User: The target is a LytTR family DNA-binding domain-containing protein from Bacillaceae, possibly just one domain of it: ATIPSMSGHRGATALKTKSLQKDDIFVERTGRSTTIVTTTGDIQTYQTLNELKGDLAEKDFIRSHRSFIINIHYIKNFSAYAKNSFIVSFEGTDKKAMMTKQQLEYFKKYYF

The starting binder is a nanobody: QVQLQESGGGLVQAGGSLKLSCTASGLTFSDYTMGWFRQIARKKREFVASITSEDDYTNYLDSVKGRFIISRDDAKNTLYLQMNSLKPEDTAVYYCAAIYGYSFSTRADYYDYWGQGTQVTVSS

Folding the sequences together gives this model.
Amino acid sequence: ATIPSMSGHRGATALKTKSLQKDDIFVERTGRSTTIVTTTGDIQTYQTLNELKGDLAEKDFIRSHRSFIINIHYIKNFSAYAKNSFIVSFEGTDKKAMMTKQQLEYFKKYYF
Amino acid sequence: QVQLQESGGGLVQAGGSLKLSCTASGLTFSDYTMGWFRQIARKKREFVASITSEDDYTNYLDSVKGRFIISRDDAKNTLYLQMNSLKPEDTAVYYCAAIYGYSFSTRADYYDYWGQGTQVTVSS
């Protein structure tokens, strides 16, 4: 059985969802799979975060962590998690993402 | 129970100044990012200014930047808005609002707690 994916064989599904950028809240890479969290549900793909970041509008999305890309318009707040990392909370989902301290300082400087 | 109470509103001539205060109870004030919003009749609440928890990082609506100064005194659980060079278009009900944690949000629907509002009227 084939697994739905944007990468290589099934990329059209994730590419169609990427064209609706206001609904994409964040992206998480887990192993070889990538989950795009949206306001209406999750989309699975094999595309890497580097591939997805290249396709997304730069000013709406940030590579917040090696495993995450987040939509700045959905960020609600940040909470300390570990020495150099923060949990990112969103409007539109109870799911969380991560942001490094370095990326949070960059975000403050260039996007705020 | 959390309460935010605004004060300092009133009637002022164009070009004048007012200072708004908002006292907070029932929350750990230093854990919250605080903001001011305003509502002109029949319109949505508009972001005016915010000041973050911990590092007091400020953000302003472009049209008030340079005229309004947000500040906070965590020891007194009080948020302030110094409004200078007031214009008739600044006439609105001003609301104090709080969002938990470190936030840059300017969206009213993201803020957790709200005051009852204080009227500011700027006459021409």
């Amino acid at each position: 059985a084939t697994i739905p994916s944007m990468s290589g064989h099934r990329g059209a599904t994730a590419l169609k969802t990427k064209s609706l950028q206001k609904d994409d809240i964040f992206v998480e890479r887990t192993g070889r799979s990538t989950t795009i969290v949206t306001t209406t549900g999750d989309i699975q793909t094999y595309q890497t975060l580097n591939e997805l970041k290249g396709d997304l509008a730069e000013k709406d999305f940030i590579r917040s962590h090696r495993s995450f890309i987040i939509n700045i318009h959905y960020i609600k707040n940040f909470s300390a998690y570990a020495k150099n990392s923060f949990i990112v909370s969103f409007e539109g989902t109870d799911k969380k993402a991560m942001m490094t301290k370095q990326q949070l300082e960059y975000f403050k400087k260039y996007y705020f | 129970q959390v309460q935010l109470q605004e004060s300092g509103g009133g009637l002022v001539q164009a070009g004048g100044s007012l200072k708004l205060s908002c006292t907070a109870s029932g929350l750990t004030f230093s854990d919250y990012t605080m903001g001011w919003f305003r509502q002109i009749a029949r319109k949505k609440r508009e972001f005016v200014a915010s000041i973050t928890s911990e590092d007091d990082y400020t953000n302003y609506l472009d049209s008030v930047k340079g005229r309004f100064i947000i500040s906070r005194d965590d020891a007194k659980n009080t948020l302030y808005l110094q409004m200078n060079s007031l214009k008739p278009e600044d006439t609105a009900v001003y609301y104090c609002a709080a969002i938990y944690g470190y936030s840059f949000s300017t969206r009213a629907d993201y803020y957790d707690y709200w005051g009852q509002g204080t009227q500011v009227t700027v006459s021409s």

Where do they meet?

Model: The site comprises the target's helical H73, Y74, L104, F107 and K108, strand residues K76, N77, F78 and E91, and loop residues I75 and F112. The nanobody uses CDR2 (D55, Y57, N59) and CDR3, where Y102 pairs backbone to backbone with target F78 and D112 forms a salt bridge with target K76. Numbering is sequential along each chain, not by an antibody scheme.

All structures and binding outcomes here are computed predictions, not laboratory measurements.

User: What happens with T to K at position 58 plus S to W at position 103?

Model: Binder T58 has no lasting target contact, while S103 hydrogen-bonds to the target's K76 backbone and lies against N77. The variant ranks far lower than the parent sequence, here the starting design, and has no reliable pose. Tryptophan may be too bulky for serine's place, though the two effects cannot be separated.

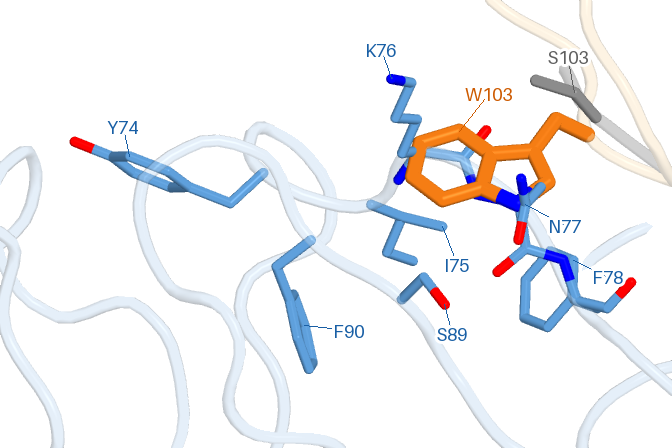
S to W at position 103, overlaid on the parent pose near target K76, N77 and F78, with the old side chain gray, the new one orange and target residues blue. These views use one predicted model apiece and draw its polar contacts as dashes; the text counts only contacts that most of the models share.

User: And S to H at position 103 with Y to E at position 110?

Model: Besides S103, this replaces the binder tyrosine that hydrogen-bonds to the target's H73 backbone and rests on Y74, K76 and E91. Predicted binding is much worse, with no dependable placement. Losing the ring and bringing a negative charge near E91 could hurt, as could crowding at 103.

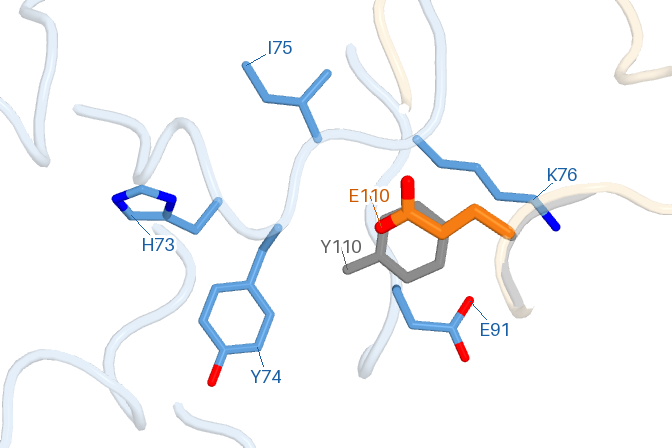
Y to E at position 110, overlaid on the parent pose beside target H73, Y74, K76 and E91.

User: What about I to E at position 99?

Model: This CDR3 isoleucine leans on target K76. The variant scores far below the parent sequence, and its pose is uncertain. Glutamate might seem a natural partner for lysine, but the position probably needs nonpolar contact with the lysine's hydrocarbon stem.

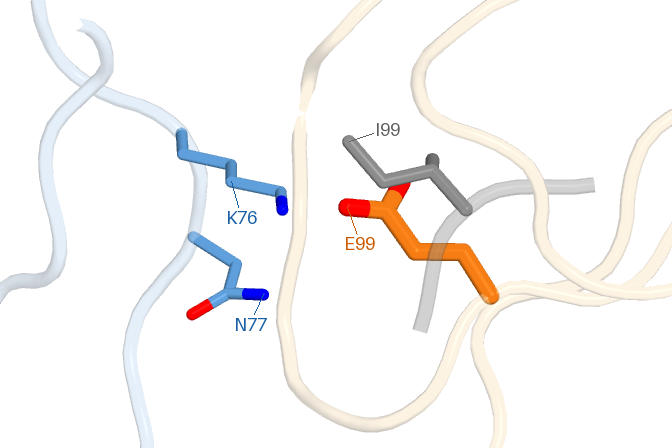
I to E at position 99, near target K76 and N77.

User: How about D to N at position 55 with R to H at position 107?

Model: Binder D55 forms a salt bridge with target K108, and binder R107 only grazes target H73. The pair ranks much lower, without a trustworthy pose. Neutral asparagine cannot keep the salt bridge, a plausible cause, but the arginine may matter too.

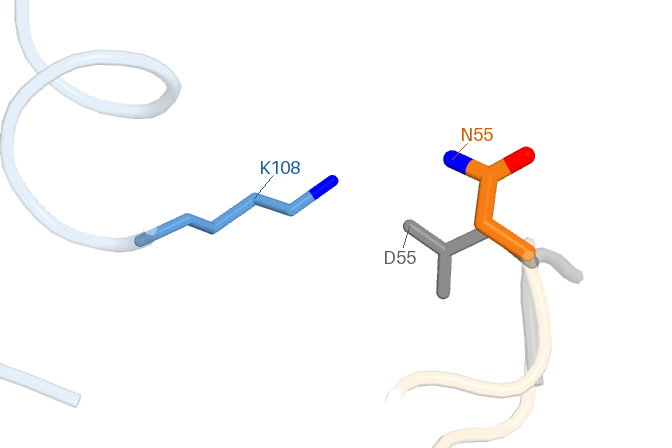
D to N at position 55, overlaid on the parent pose beside target K108.

User: What does Y to E at position 100 do?

Model: Binder Y100 hydrogen-bonds to target N77 through its own backbone. The ranking is essentially unchanged, and the parent sequence stays. Glutamate keeps that bond, which needs no particular side chain.

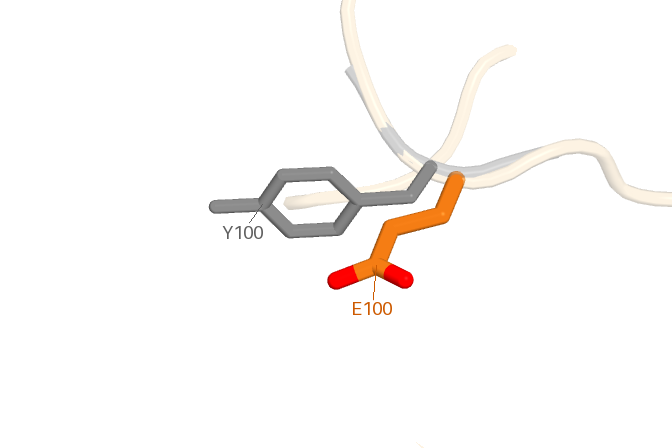
Y to E at position 100, with no target residue near enough to draw.

User: And Y to L at position 100?

Model: Starting from the same tyrosine and its backbone bond to target N77, this variant scores about level with the parent sequence. Leucine preserves the bond as well, suggesting that the target is indifferent to charge or hydrophobicity here.

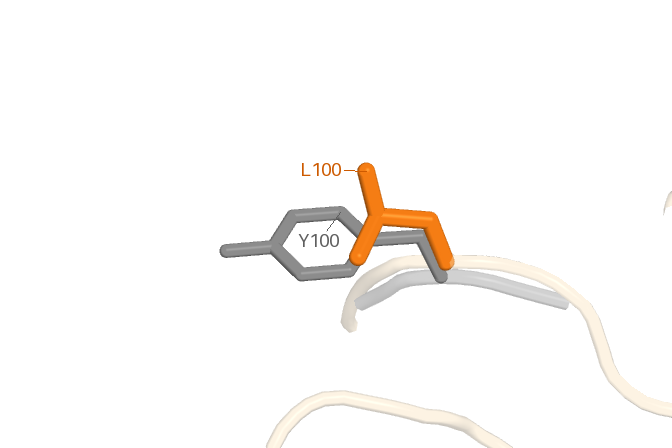
Y to L at position 100, with no target residue within drawing range.

User: What about S to D at position 103?

Model: This replaces only the serine that bonds to the target's K76 backbone and touches N77. The variant is predicted to bind far more weakly and finds no convincing pose, so changing 103 is enough to do the damage. A small hydrogen-bond donor probably fits against this strand where a larger, charged group cannot.

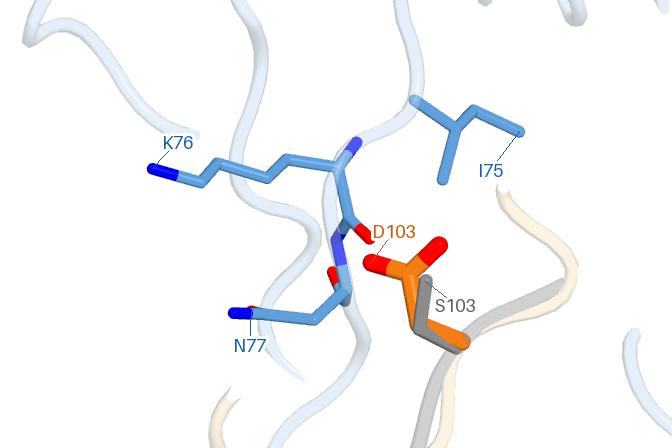
S to D at position 103, overlaid on the parent pose near target I75, K76 and N77.

User: How does S to T at position 105 fare?

Model: Binder S105 just brushes target I75 and K76. The variant ranks higher and becomes the parent sequence. Threonine touches those residues just as lightly, and binder Y57 loses its hydrogen bond to the target's K108 backbone, so the contacts do not explain the gain. The branched side chain may steady CDR3.

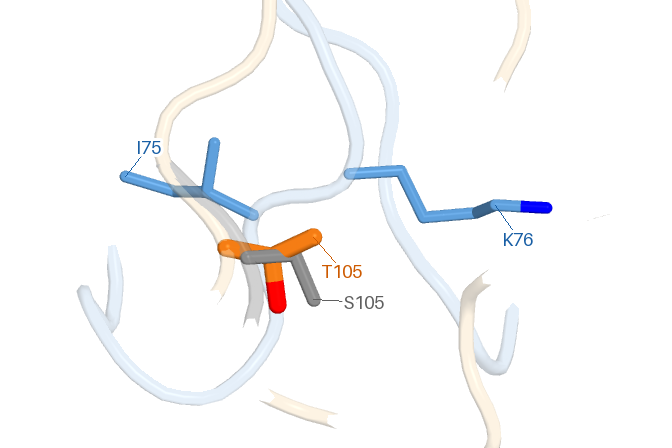
S to T at position 105, beside target I75 and K76.

User: What about S to N at position 103 with F to R at position 104?

Model: Binder S103 bonds to the target's K76 backbone, and binder F104 nestles against target F78, K108 and F112. The variant scores far below the new parent sequence, with no credible pose. Arginine would put a positive charge among aromatic rings and beside a lysine, while asparagine may crowd position 103. Either could be responsible.

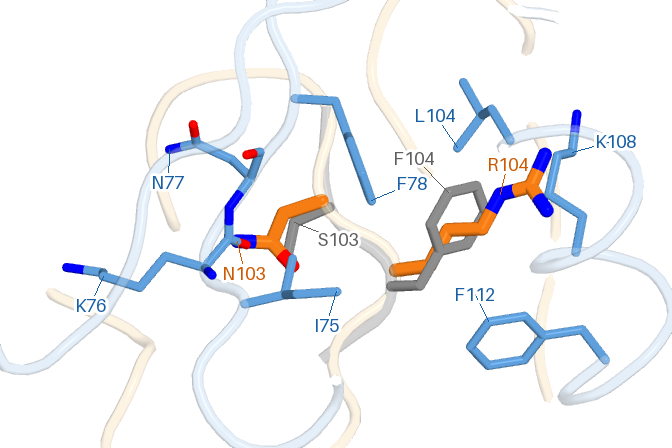
F to R at position 104 and S to N at position 103, overlaid on the parent pose near target K76, N77, F78, K108 and F112.

User: And Y to W at position 57 with Y to K at position 110?

Model: Binder Y57 rests on target K108, while Y110 bonds to the target's H73 backbone and covers Y74, K76 and E91. This variant is predicted to bind much worse, and its placement is unresolved. Flexible, charged lysine may be a poor replacement for a flat ring, though this variant cannot apportion the loss.

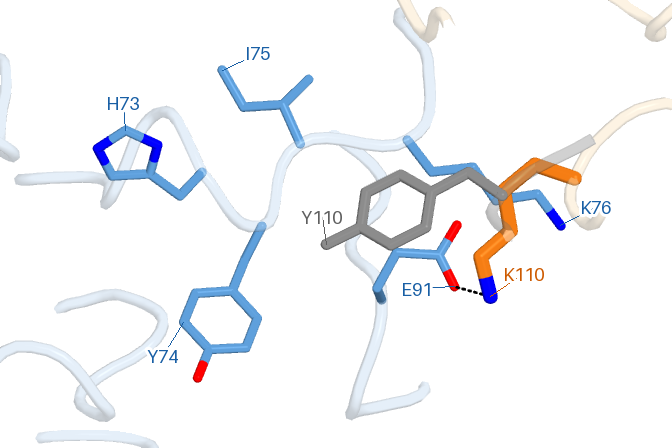
Y to K at position 110, near target H73, Y74, K76 and E91.

User: What comes of I to R at position 99 with Y to I at position 110?

Model: Both original residues touch target K76, and Y110 also reaches H73, Y74 and E91. The combination ranks far lower and yields no reliable pose. Arginine, like glutamate, puts charge where a nonpolar contact seems wanted, and isoleucine lacks tyrosine's broad face. Their separate effects are unknown.

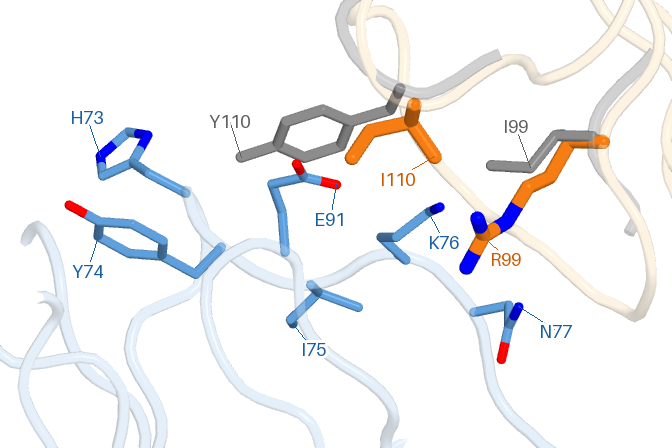
Y to I at position 110 and I to R at position 99, overlaid on the parent pose near target Y74, K76, N77 and E91.

User: What about F to L at position 104?

Model: The binder's phenylalanine sits against target F78, K108 and F112. Predicted binding is about the same, so the substitution is not kept. Leucine holds those contacts and also meets target F107, suggesting that this patch needs hydrophobic bulk but not necessarily a ring.

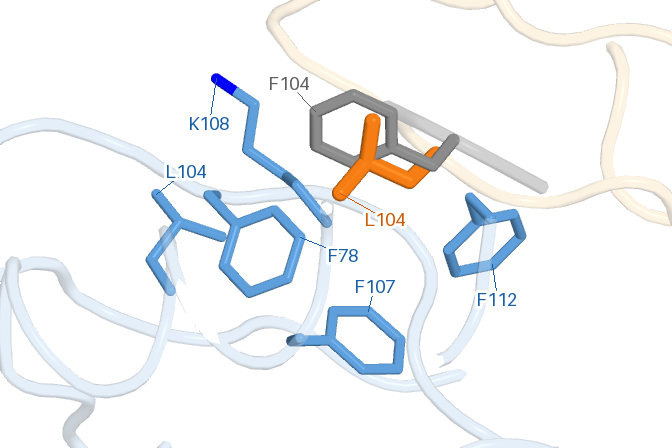
F to L at position 104, among target F78, L104, F107, K108 and F112.

User: And S to T at position 103 with Y to H at position 110?

Model: These binder residues hydrogen-bond to the backbones of target K76 and H73, respectively, and lie against neighboring residues. The variant scores far below the parent sequence, with no settled pose. Threonine keeps a hydroxyl and histidine a ring, but the extra methyl may not fit, or the smaller, more polar ring may cover target Y74 poorly.

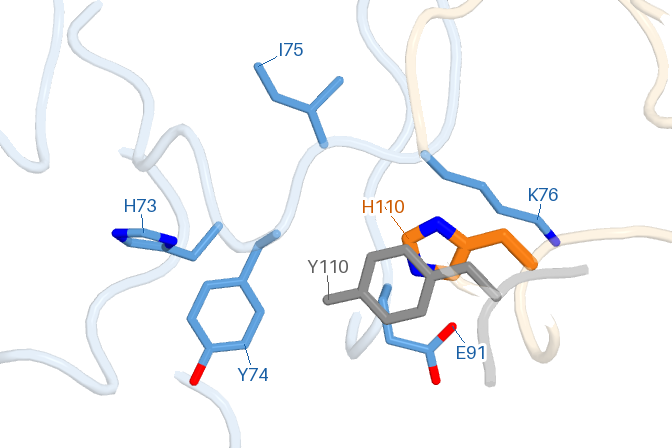
Y to H at position 110, near target H73, Y74, K76 and E91.

User: How about Y to W at position 57 with Y to F at position 100?

Model: Binder Y57 lies on target K108, and Y100 makes its backbone bond to target N77. The variant is predicted to bind more tightly, and both substitutions join the parent sequence. W57 spans target K108 and F112, while F100 keeps the backbone bond. Elsewhere, binder F104 gains contact with the target's L104, and binder Y110 comes off K76.

The larger ring at 57 is a plausible source of the gain, though neither substitution is tested alone. Its presence here also points to lysine at 110 as the likelier problem in the earlier pairing.

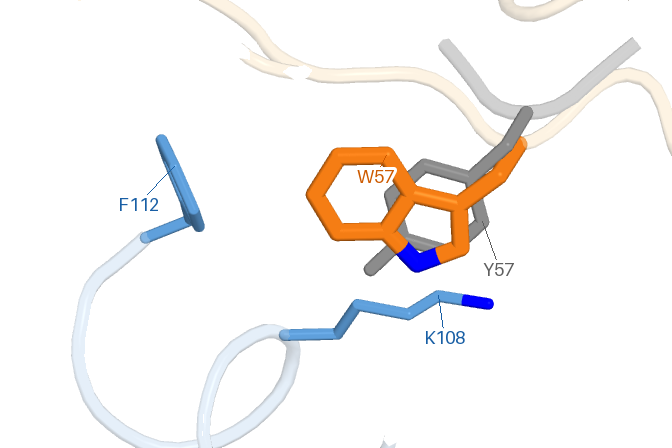
Y to W at position 57, beside target K108 and F112.

User: What does F to L at position 104 do in this background?

Model: Binder F104 now touches target F78, L104, F107, K108 and F112. This time the variant ranks higher, and it becomes the parent sequence. Leucine keeps those contacts except the one with the target's L104, so added contact is not the explanation. It may fit better alongside W57, which shares target K108 and F112. A substitution that makes no difference in one background can help in another.

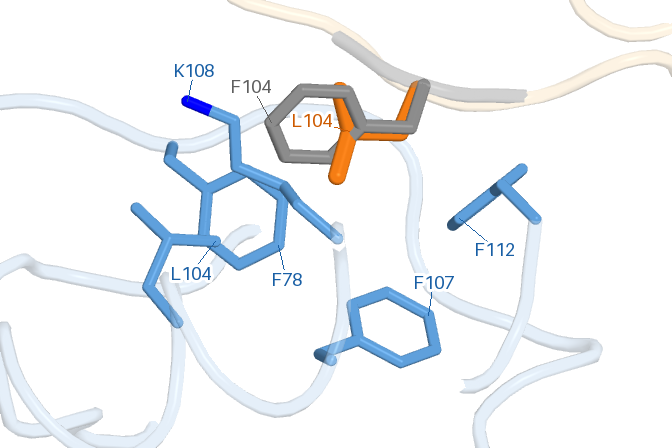
F to L at position 104, surrounded by target F78, L104, F107, K108 and F112.

User: And Y to F at position 110?

Model: Binder Y110 bonds to the target's H73 backbone and rests on Y74 and E91. The variant scores about the same, leaving the parent sequence in place. Phenylalanine loses the hydrogen bond but keeps the other contacts and adds target I75, so the ring appears to matter more than the hydroxyl.

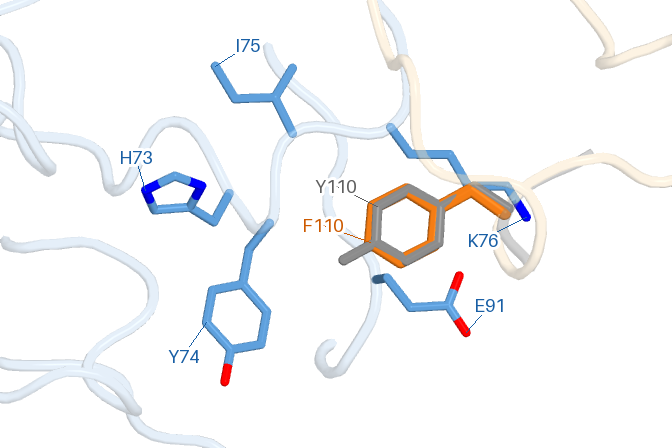
Y to F at position 110, near target H73, Y74, I75 and E91.

User: What about F to G at position 100?

Model: Binder F100 holds target N77 through a backbone hydrogen bond. Predicted binding hardly changes, and phenylalanine stays. Glycine makes the same bond, further evidence that this side chain contributes little.

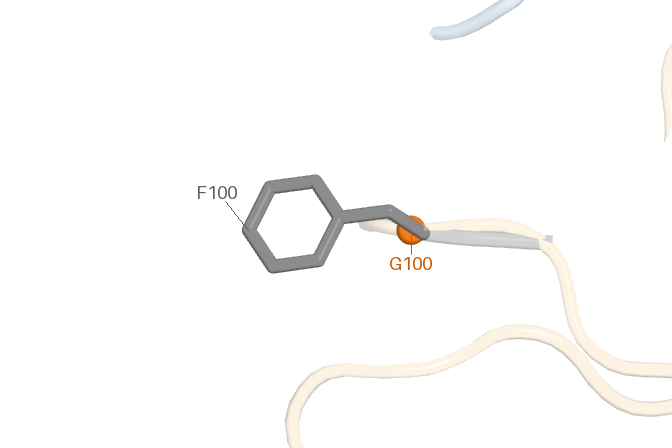
F to G at position 100, with no target residue close enough to show.

User: Which design is best overall, and what does this target want?

Model: The best carries S to T at position 105, Y to W at position 57, Y to F at position 100 and F to L at position 104. It ranks far higher than the start, and its interface is predicted with confidence.

Its sequence is: QVQLQESGGGLVQAGGSLKLSCTASGLTFSDYTMGWFRQIARKKREFVASITSEDDWTNYLDSVKGRFIISRDDAKNTLYLQMNSLKPEDTAVYYCAAIFGYSLTTRADYYDYWGQGTQVTVSS

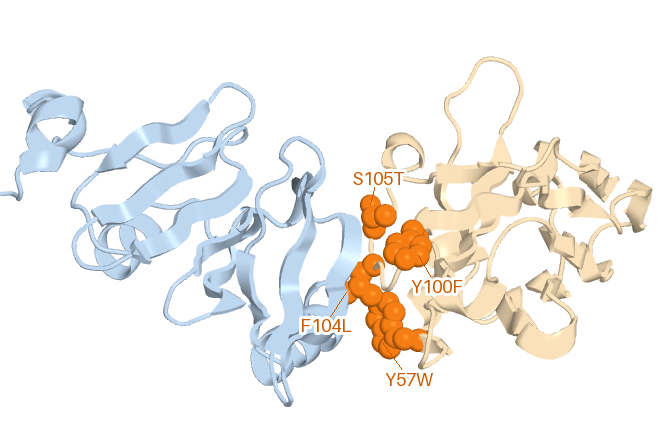
The final complex, with the target pale blue, the binder pale orange and side chains that differ from the start as orange spheres.

Along the target's K76 to F78 strand, the predictions favor backbone hydrogen bonds from binder positions 100 and 102, a small serine at 103 and nonpolar isoleucine at 99. The side chain at 100 can vary widely, and threonine is preferred to serine at 105.

Around target F78, F107, K108 and F112, they favor a hydrophobic residue at binder position 104, with leucine best in the background containing W57. Against target Y74 and E91, they favor tyrosine or phenylalanine at 110. Binder D55 and D112 keep their salt bridges to target K108 and K76, although D55 is changed only in a pair, and D112, Y102 and N59 are never varied.

The predictions argue most directly against glutamate at 99 and aspartate at 103. On the less certain evidence of paired substitutions, they also disfavor other larger residues at 103, arginine at 99 or 104, removing the charge at 55, and charged, aliphatic or histidine replacements at 110.